# A minibinder against a PrcB family protein

The starting design was a 74-residue minibinder, modelled against a protease complex subunit PrcB family protein from a Clostridiales bacterium. Every structure here was computed, and every effect on binding was a call based on the modelled interface, with nothing measured.

Target sequence: MRKSTHCAPSVINCGARKGCRRVPEVPELEFRSISIFQAPPQVERMVQQQRKEEGAAVYVSDDAVYIVVARGEKPTGGYGIKVVDIKEEGGDFDVHVEYSDPKPGQMVAQVVTHPFAVVKADLKDISRDTSFRFYIDGNRSWVHTARYLGE

Starting binder: SERLRRMNMLELYKIIFKYSNDDDVASEVAKRLPDRLKEEGLDFEVYEKDGEYILEVEDMDKLKEIIKEILRNL

This is the structural model for those sequences.
Amino acid sequence: MRKSTHCAPSVINCGARKGCRRVPEVPELEFRSISIFQAPPQVERMVQQQRKEEGAAVYVSDDAVYIVVARGEKPTGGYGIKVVDIKEEGGDFDVHVEYSDPKPGQMVAQVVTHPFAVVKADLKDISRDTSFRFYIDGNRSWVHTARYLGE
Amino acid sequence: SERLRRMNMLELYKIIFKYSNDDDVASEVAKRLPDRLKEEGLDFEVYEKDGEYILEVEDMDKLKEIIKEILRNL
Repeated sequence: MRKSTHCAPSVINCGARKGCRRVPEVPELEFRSISIFQAPPQVERMVQQQRKEEGAAVYVSDDAVYIVVARGEKPTGGYGIKVVDIKEEGGDFDVHVEYSDPKPGQMVAQVVTHPFAVVKADLKDISRDTSFRFYIDGNRSWVHTARYLGE
Repeated sequence: SERLRRMNMLELYKIIFKYSNDDDVASEVAKRLPDRLKEEGLDFEVYEKDGEYILEVEDMDKLKEIIKEILRNL
């Protein structure tokens, strides 16, 4: 009774071998990157301020959760930032972020930039005490609670 | 005059990219926005100040609505 295949994980007990740290279960959270133009106006204004400095923030507006991550001012183009995963952990959330830098020798625009990403997430059971723990390329960086807009 | 406004596609790309930080959004908006502005009769001006391109329109809310429409139809 082996479910040996199914392009399935290459190991039989893959759950435990993934280097899981805490809860073995990984909830599939629905989130998507959105353009700043798709954010509600009050979220858009917060993003335009947040992008000026490296950091992260979480906003709740009209029952939707918006997660913002920013790298601050960069001297050129070619710098990127992306939310790659969101996992629920014990009622709180771990937000996994990847930075990307220009490679040595890469041709980049010689213009100051302010890289950021905005994610709209469908998260349930969020309270004012819910923590969002941000990991940049696997390293813990910030912890925030959600700021409720329009209250 | 009117021809100059239509020929600012590269400047529009840079403006939208700076605002959105999204290559795909900036490319698509820069490609479609000039025709949509002409269709809506919305006057605009693009100029450079302190090394940055600035887009000014009489009705910013209308502009943002047009941009959202462009992005929804993709």

The binder sat around the target's Phe37, covering the ring with Ile16 and Tyr19 from helix 1, Ser20 from the following loop, Val25 from helix 2, and Ile67 and Leu71 from helix 3. Tyr19 also lay against the target's Ile36 and hydrogen-bonded to its Glu44, which formed a salt bridge with binder Lys64. The backbone of Lys18 bonded to target Arg51, and that of Tyr19 to target Gln48 and Arg51. Binder Asn21 rested on target Phe116.

## The scaffold and the loop after helix 1

The p.Tyr53Lys mutation was predicted to weaken binding. Tyr53, in the binder's third strand, had made no lasting contact with the target, yet the mutant could not be placed with confidence. Losing the aromatic ring may have disturbed the fold, but the contacts offered no explanation.

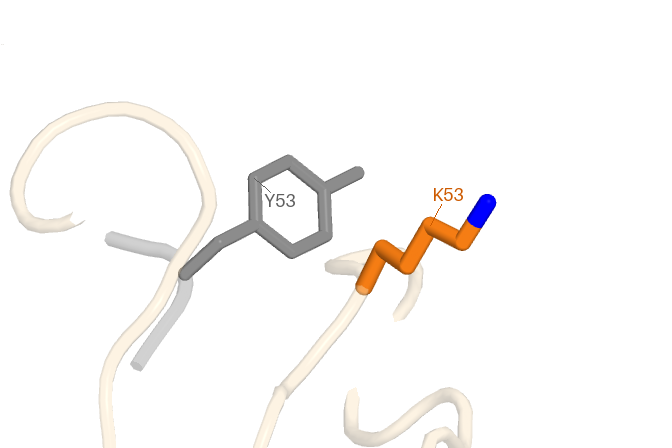
The p.Tyr53Lys mutation laid onto the earlier pose, with the old side chain gray and the new one orange; target residues, blue elsewhere, are too distant to be drawn. Throughout, dashed lines are the polar contacts of just the one model drawn; the text goes by what most predictions agree on, which may be fewer bonds.

With p.Tyr19Asn + p.Asn21Gln, the modelled interface deteriorated. No reliable pose remained. Asparagine is much shorter than tyrosine and probably could not span the target's Ile36, Phe37 and Glu44 in this arrangement, although this mutant by itself could not separate the mutations.

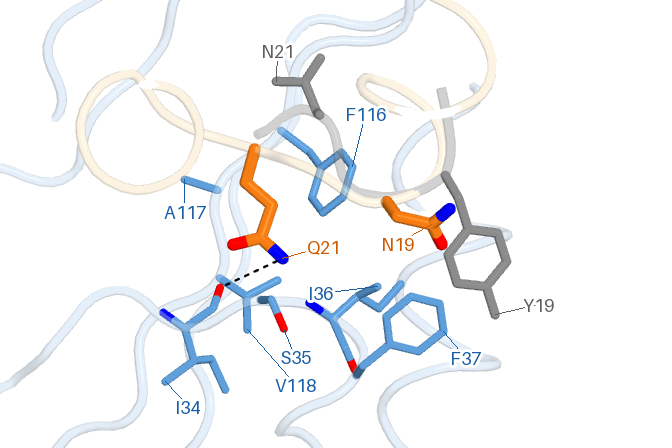
The p.Tyr19Asn + p.Asn21Gln mutations with target Ile36, Phe37 and Phe116.

On its own, p.Asn21Gln was predicted to strengthen binding greatly, and it gave the new working design. Gln21 kept the contact with target Phe116, reached Arg51 and His114, and hydrogen-bonded to the His114 backbone. The extra methylene apparently brought its amide within range of the target's main chain. This also pointed to p.Tyr19Asn as the liability in the preceding pair.

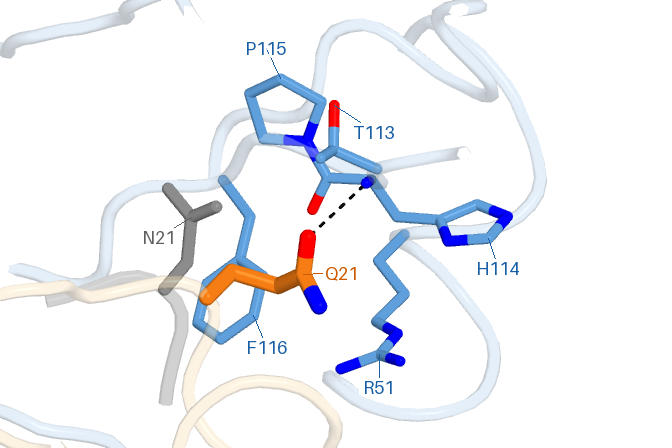
The p.Asn21Gln mutation with target Arg51, His114 and Phe116.

The p.Gln21His + p.Leu71Met mutant was predicted to be strongly deleterious. Its placement was uncertain, with both the loop contact at target His114 and the helix 3 contact at target Phe37 altered. A rigid imidazole may not reproduce glutamine's bonding geometry, and methionine is more flexible than leucine, so either could have been responsible.

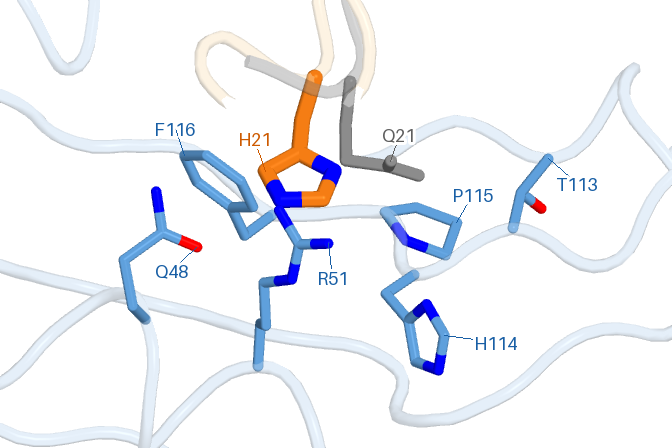
The p.Gln21His mutation laid onto the earlier pose, with target Arg51, His114 and Phe116.

## The helices around the target's Phe37

Introducing p.Ala30Leu made the modelled interface deteriorate sharply. Ala30 in helix 2 had no stable contact with the target, so the loss of a dependable pose had no direct explanation. Leucine may have crowded the binder's own helix packing.

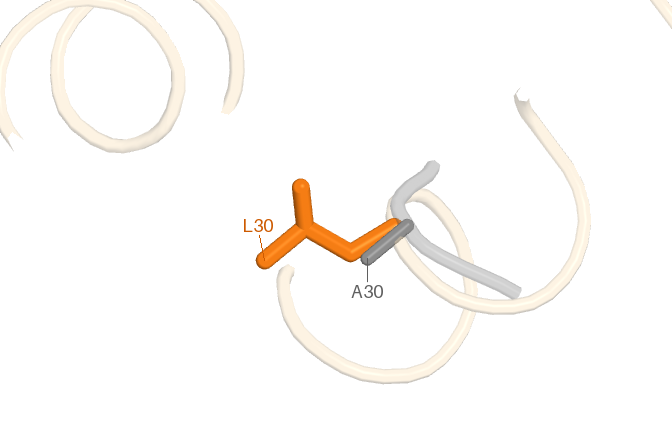
The p.Ala30Leu mutation laid onto the earlier pose, with no target residue near enough to draw.

For p.Lys18Met + p.Tyr19Asn, binding was predicted to weaken greatly. The mutant had no well-defined position on the target. Lys18 had bonded to target Arg51 through its backbone, which methionine could also do, so suspicion fell more on the loss of Tyr19's ring and hydroxyl.

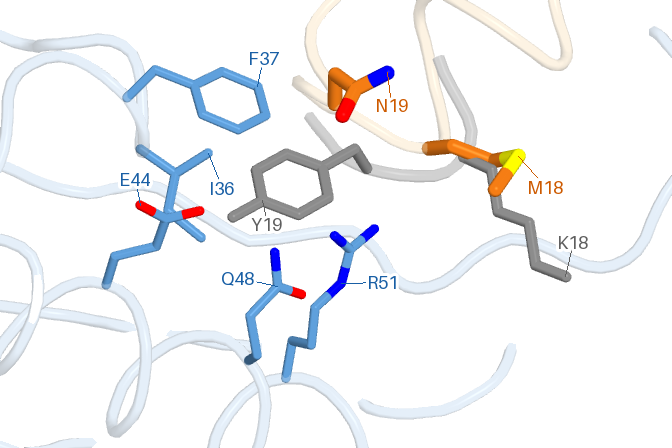
The p.Lys18Met + p.Tyr19Asn mutations with target Phe37, Glu44 and Arg51.

The combination p.Leu10Gln + p.Tyr19Asn was predicted to be highly deleterious. Leu10 in helix 1 had not engaged the target, whereas Tyr19 had lain across its Ile36, Phe37, Glu44 and Gln48. Once more no convincing pose emerged, suggesting that this arrangement depended on the tyrosine.

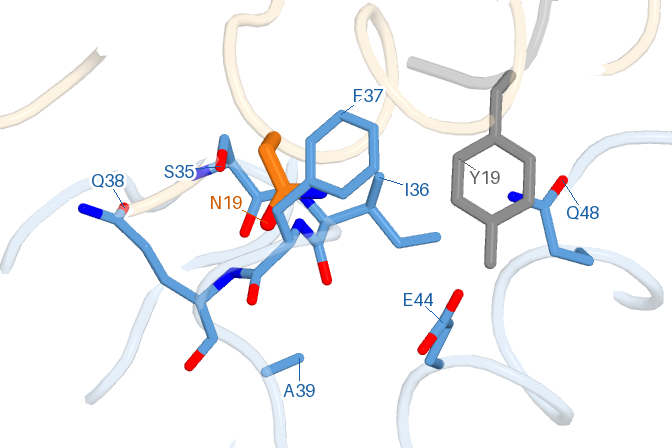
The p.Tyr19Asn mutation laid onto the earlier pose, with target Ile36, Phe37, Glu44 and Gln48.

With p.Phe17Trp + p.Lys18Tyr + p.Lys64Glu + p.Lys68Ala, the modelled interface deteriorated severely. The mutant enlarged the ring beside target Thr113, removed the lysine chain lying on target Phe37, and put an acid where Lys64 had paired with target Glu44. Charge repulsion was a plausible cause, but with no trustworthy pose and several mutations at once, it remained a guess.

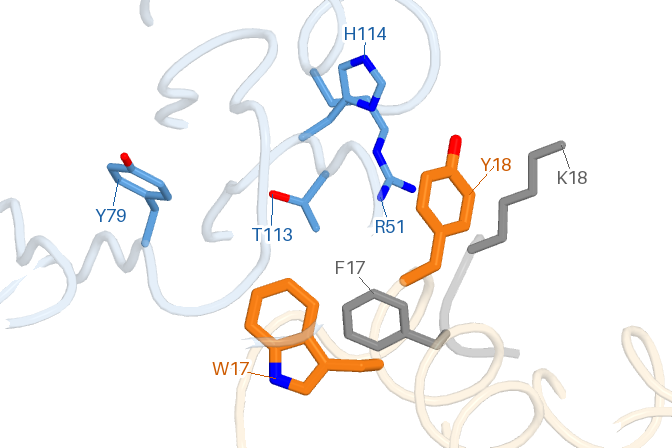
The p.Phe17Trp + p.Lys18Tyr mutations with target Arg51, Tyr79, Thr113 and His114.

A large weakening of binding was predicted for p.Tyr19Ala + p.Val25Tyr + p.Lys64Asn + p.Ile67Val. Around target Phe37, binder positions 19 and 67 shrank while 25 grew, and the salt bridge to target Glu44 lost its lysine. The pocket for the ring was probably deformed, though the mutant could not be positioned reliably enough to tell.

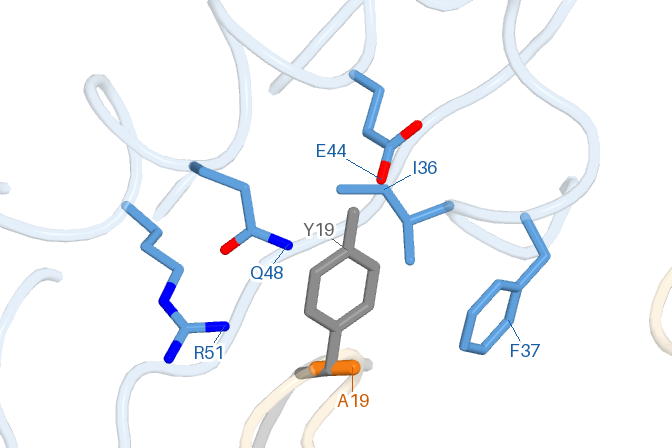
The p.Tyr19Ala mutation laid onto the earlier pose, with target Ile36, Phe37 and Glu44.

## Helix 1 and the target's loop from Ala109 to Thr113

The p.Phe17Tyr + p.Val25Glu pair was predicted to be beneficial and became the working design. The pose shifted. Tyr17 touched target Ala109 and Val111 as well as Thr113, while Glu25 left Phe37 and only grazed Ile34 and Ser35. Binder Leu10 and Lys14 settled onto target Val111, and the Ser20 backbone bonded to target Arg51.

In exchange, binder Ile16 left Phe37, and Tyr19 lost both its Ile36 contact and its bond to Glu44. The gain plausibly came from laying helix 1 along the target's largely nonpolar loop, but neither mutation could be credited alone.

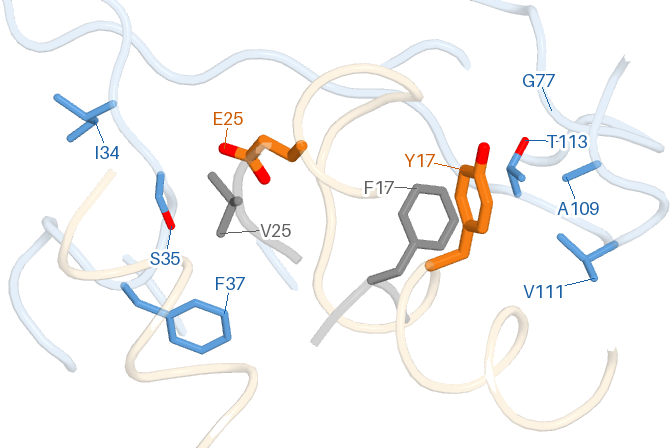
The p.Phe17Tyr + p.Val25Glu mutations with target Ile34, Ser35, Ala109, Val111 and Thr113.

For p.Lys18Tyr + p.Gln21Thr, the prediction was weaker binding. Tyr18 kept the backbone bond to target Arg51, and Thr21 retained both packing and main-chain pairing with target Phe116. However, the shorter threonine lost the bond to the target's Ile34 backbone that Gln21 made in the shifted pose, a likely contributor. Binder Ser20 also let go of Arg51, although Glu25 gained contact with target Ser35.

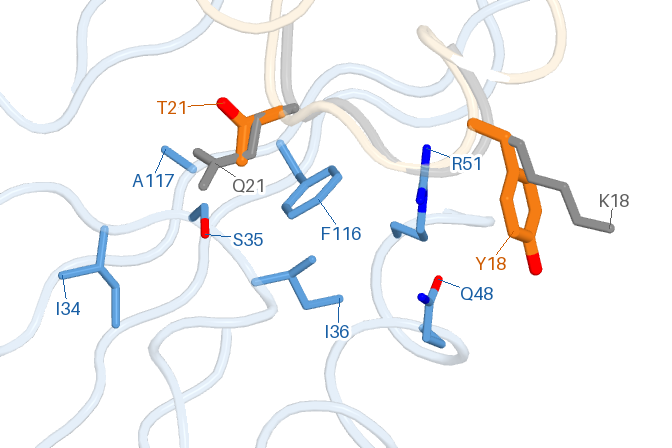
The p.Lys18Tyr + p.Gln21Thr mutations with target Ile34, Arg51 and Phe116.

## The rim and the end of helix 1

The p.Asn73Tyr mutation was predicted to be neutral and was not kept. Asn73, at the end of helix 3, had only brushed target Gln38, and the tyrosine found no consistent partner.

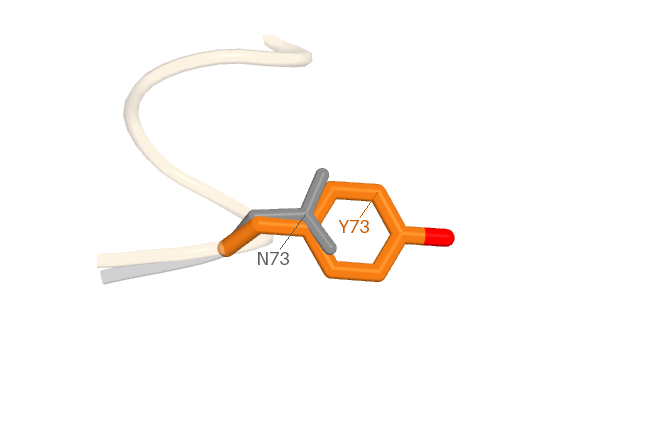
The p.Asn73Tyr mutation, with no target residue close enough to appear.

With p.Lys18Met + p.Ser27Asn, the modelled interface improved, and both mutations were carried forward. Met18 made the same backbone bond to target Arg51 as lysine had, and position 27 in helix 2 stayed off the interface. Removing a positive charge near an arginine might have helped, but the contacts did not account for the gain.

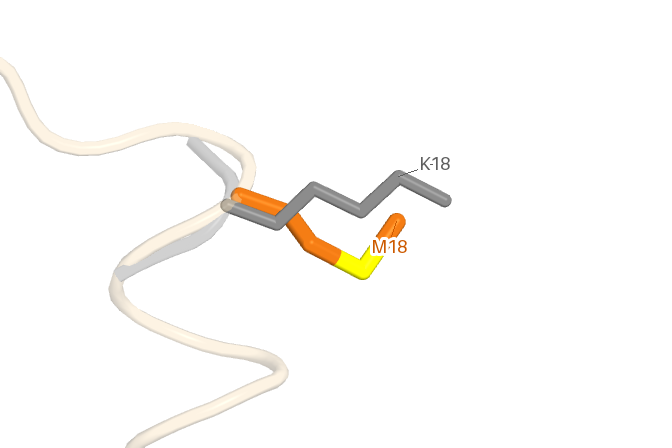
The p.Lys18Met mutation, with no target residue within drawing range.

Made alone in this background, p.Tyr19Asn left predicted binding essentially unchanged, and the working design stayed as it was. Asn19 still touched target Phe37 and added a hydrogen bond to Gln48, while binder Tyr17 lost a backbone bond to target Arg51. By now Tyr19 had been contacting only Phe37, which probably explained why a previously suspect mutation was tolerated.

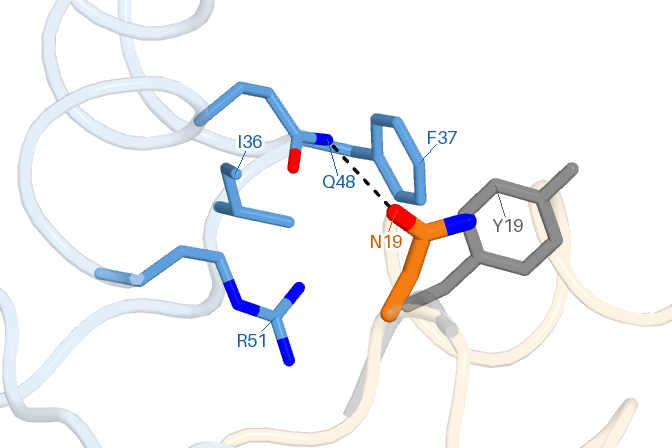
The p.Tyr19Asn mutation with target Ile36, Phe37, Gln48 and Arg51.

The p.Tyr19Asn + p.Asp43Lys mutant was predicted to be neutral and was set aside. It made the same trade, gaining the bond to target Gln48 and losing the one from Tyr17 to target Arg51. Binder position 43 lay in a loop clear of the target, where reversing the charge had no evident effect.

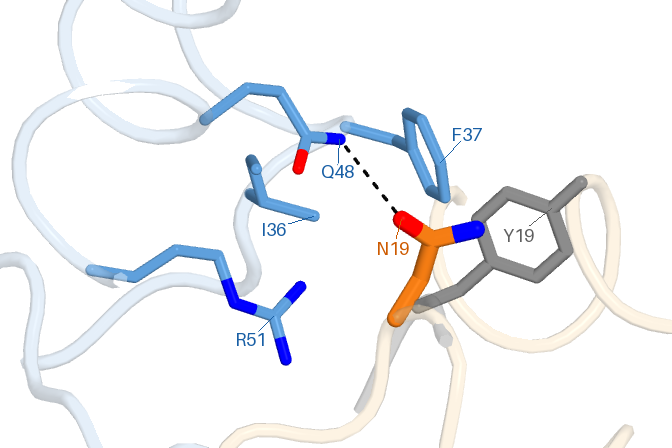
The p.Tyr19Asn mutation with target Phe37, Gln48 and Arg51.

The set p.Leu10Gln + p.Tyr19Asn + p.Ser20Ala + p.Leu42Ile was predicted to strengthen binding and was adopted. Gln10 gave up leucine's contact with target Val111 but stayed against Gln110 and hydrogen-bonded to its backbone. Asn19 again touched target Phe37 and bonded to Gln48. Ala20 lost serine's backbone bond to target Arg51 and only skimmed Arg51 and Phe116, while binder Asp23 stopped packing against target Gly77. Ile42 lay in a loop outside the interface. Since p.Tyr19Asn alone had been neutral, the other mutations probably mattered, perhaps through the new bond from Gln10, but none was tested separately.

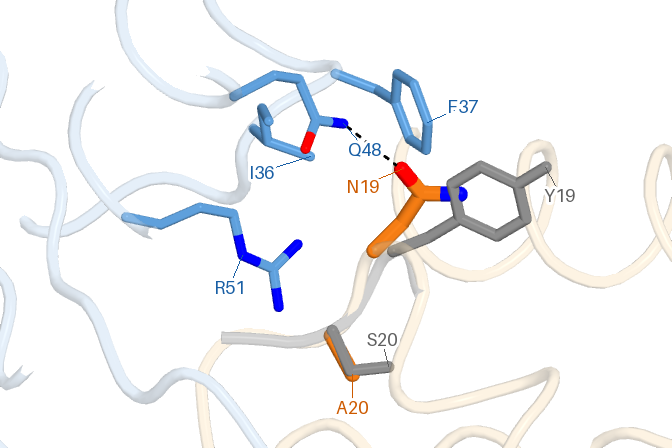
The p.Tyr19Asn + p.Ser20Ala mutations with target Ile36, Phe37, Gln48 and Arg51.

## The complete interface

That mutant was the best overall, with a confidently modelled interface and far stronger predicted binding than the starting design. It carried p.Leu10Gln + p.Phe17Tyr + p.Lys18Met + p.Tyr19Asn + p.Ser20Ala + p.Asn21Gln + p.Val25Glu + p.Ser27Asn + p.Leu42Ile.

Final binder: SERLRRMNMQELYKIIYMNAQDDDEANEVAKRLPDRLKEEGIDFEVYEKDGEYILEVEDMDKLKEIIKEILRNL

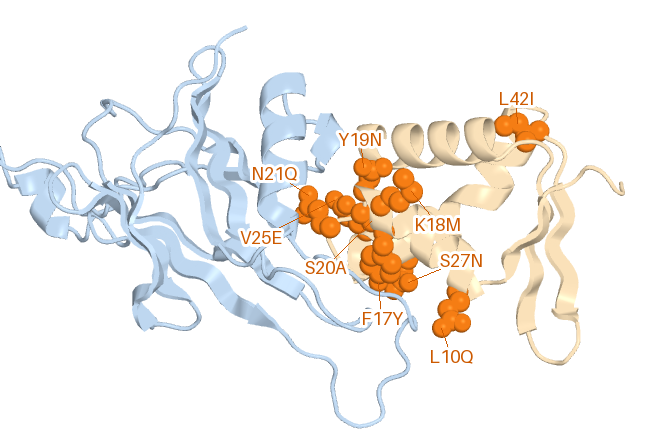
The final complex, with the target pale blue, the binder pale orange and the side chains that differ from the start as orange spheres.

The predictions favored a binder that combined nonpolar cover with hydrogen bonds to the target's exposed main chain. Target Phe37 was covered by binder Asn19, Leu71 and the long side chains of Lys68 and Arg72. The target's Ala109, Val111 and Thr113 suited aromatic rings and an aliphatic stem, supplied by binder Tyr13, Tyr17 and Lys14. Polar side chains at binder Gln21, Gln10 and Asp23 reached the target backbone at Ile34, Gln110 and Gly78, respectively. The best supported choice was glutamine at 21, beside target Phe116, where asparagine fared much worse and mutants carrying histidine or threonine also lost ground.

The binder's own backbone held target Arg51 from positions 17 and 18, and target Ser35 and Gln38 from the C-terminus, so preserving their geometry appeared important. Position 19 depended on the pose: tyrosine was favored while it reached target Ile36 and Glu44, and asparagine was acceptable after the shift. The predictions argued against reshaping the Phe37 pocket wholesale, and against leucine at 30 or lysine at 53, even though neither position had touched the target.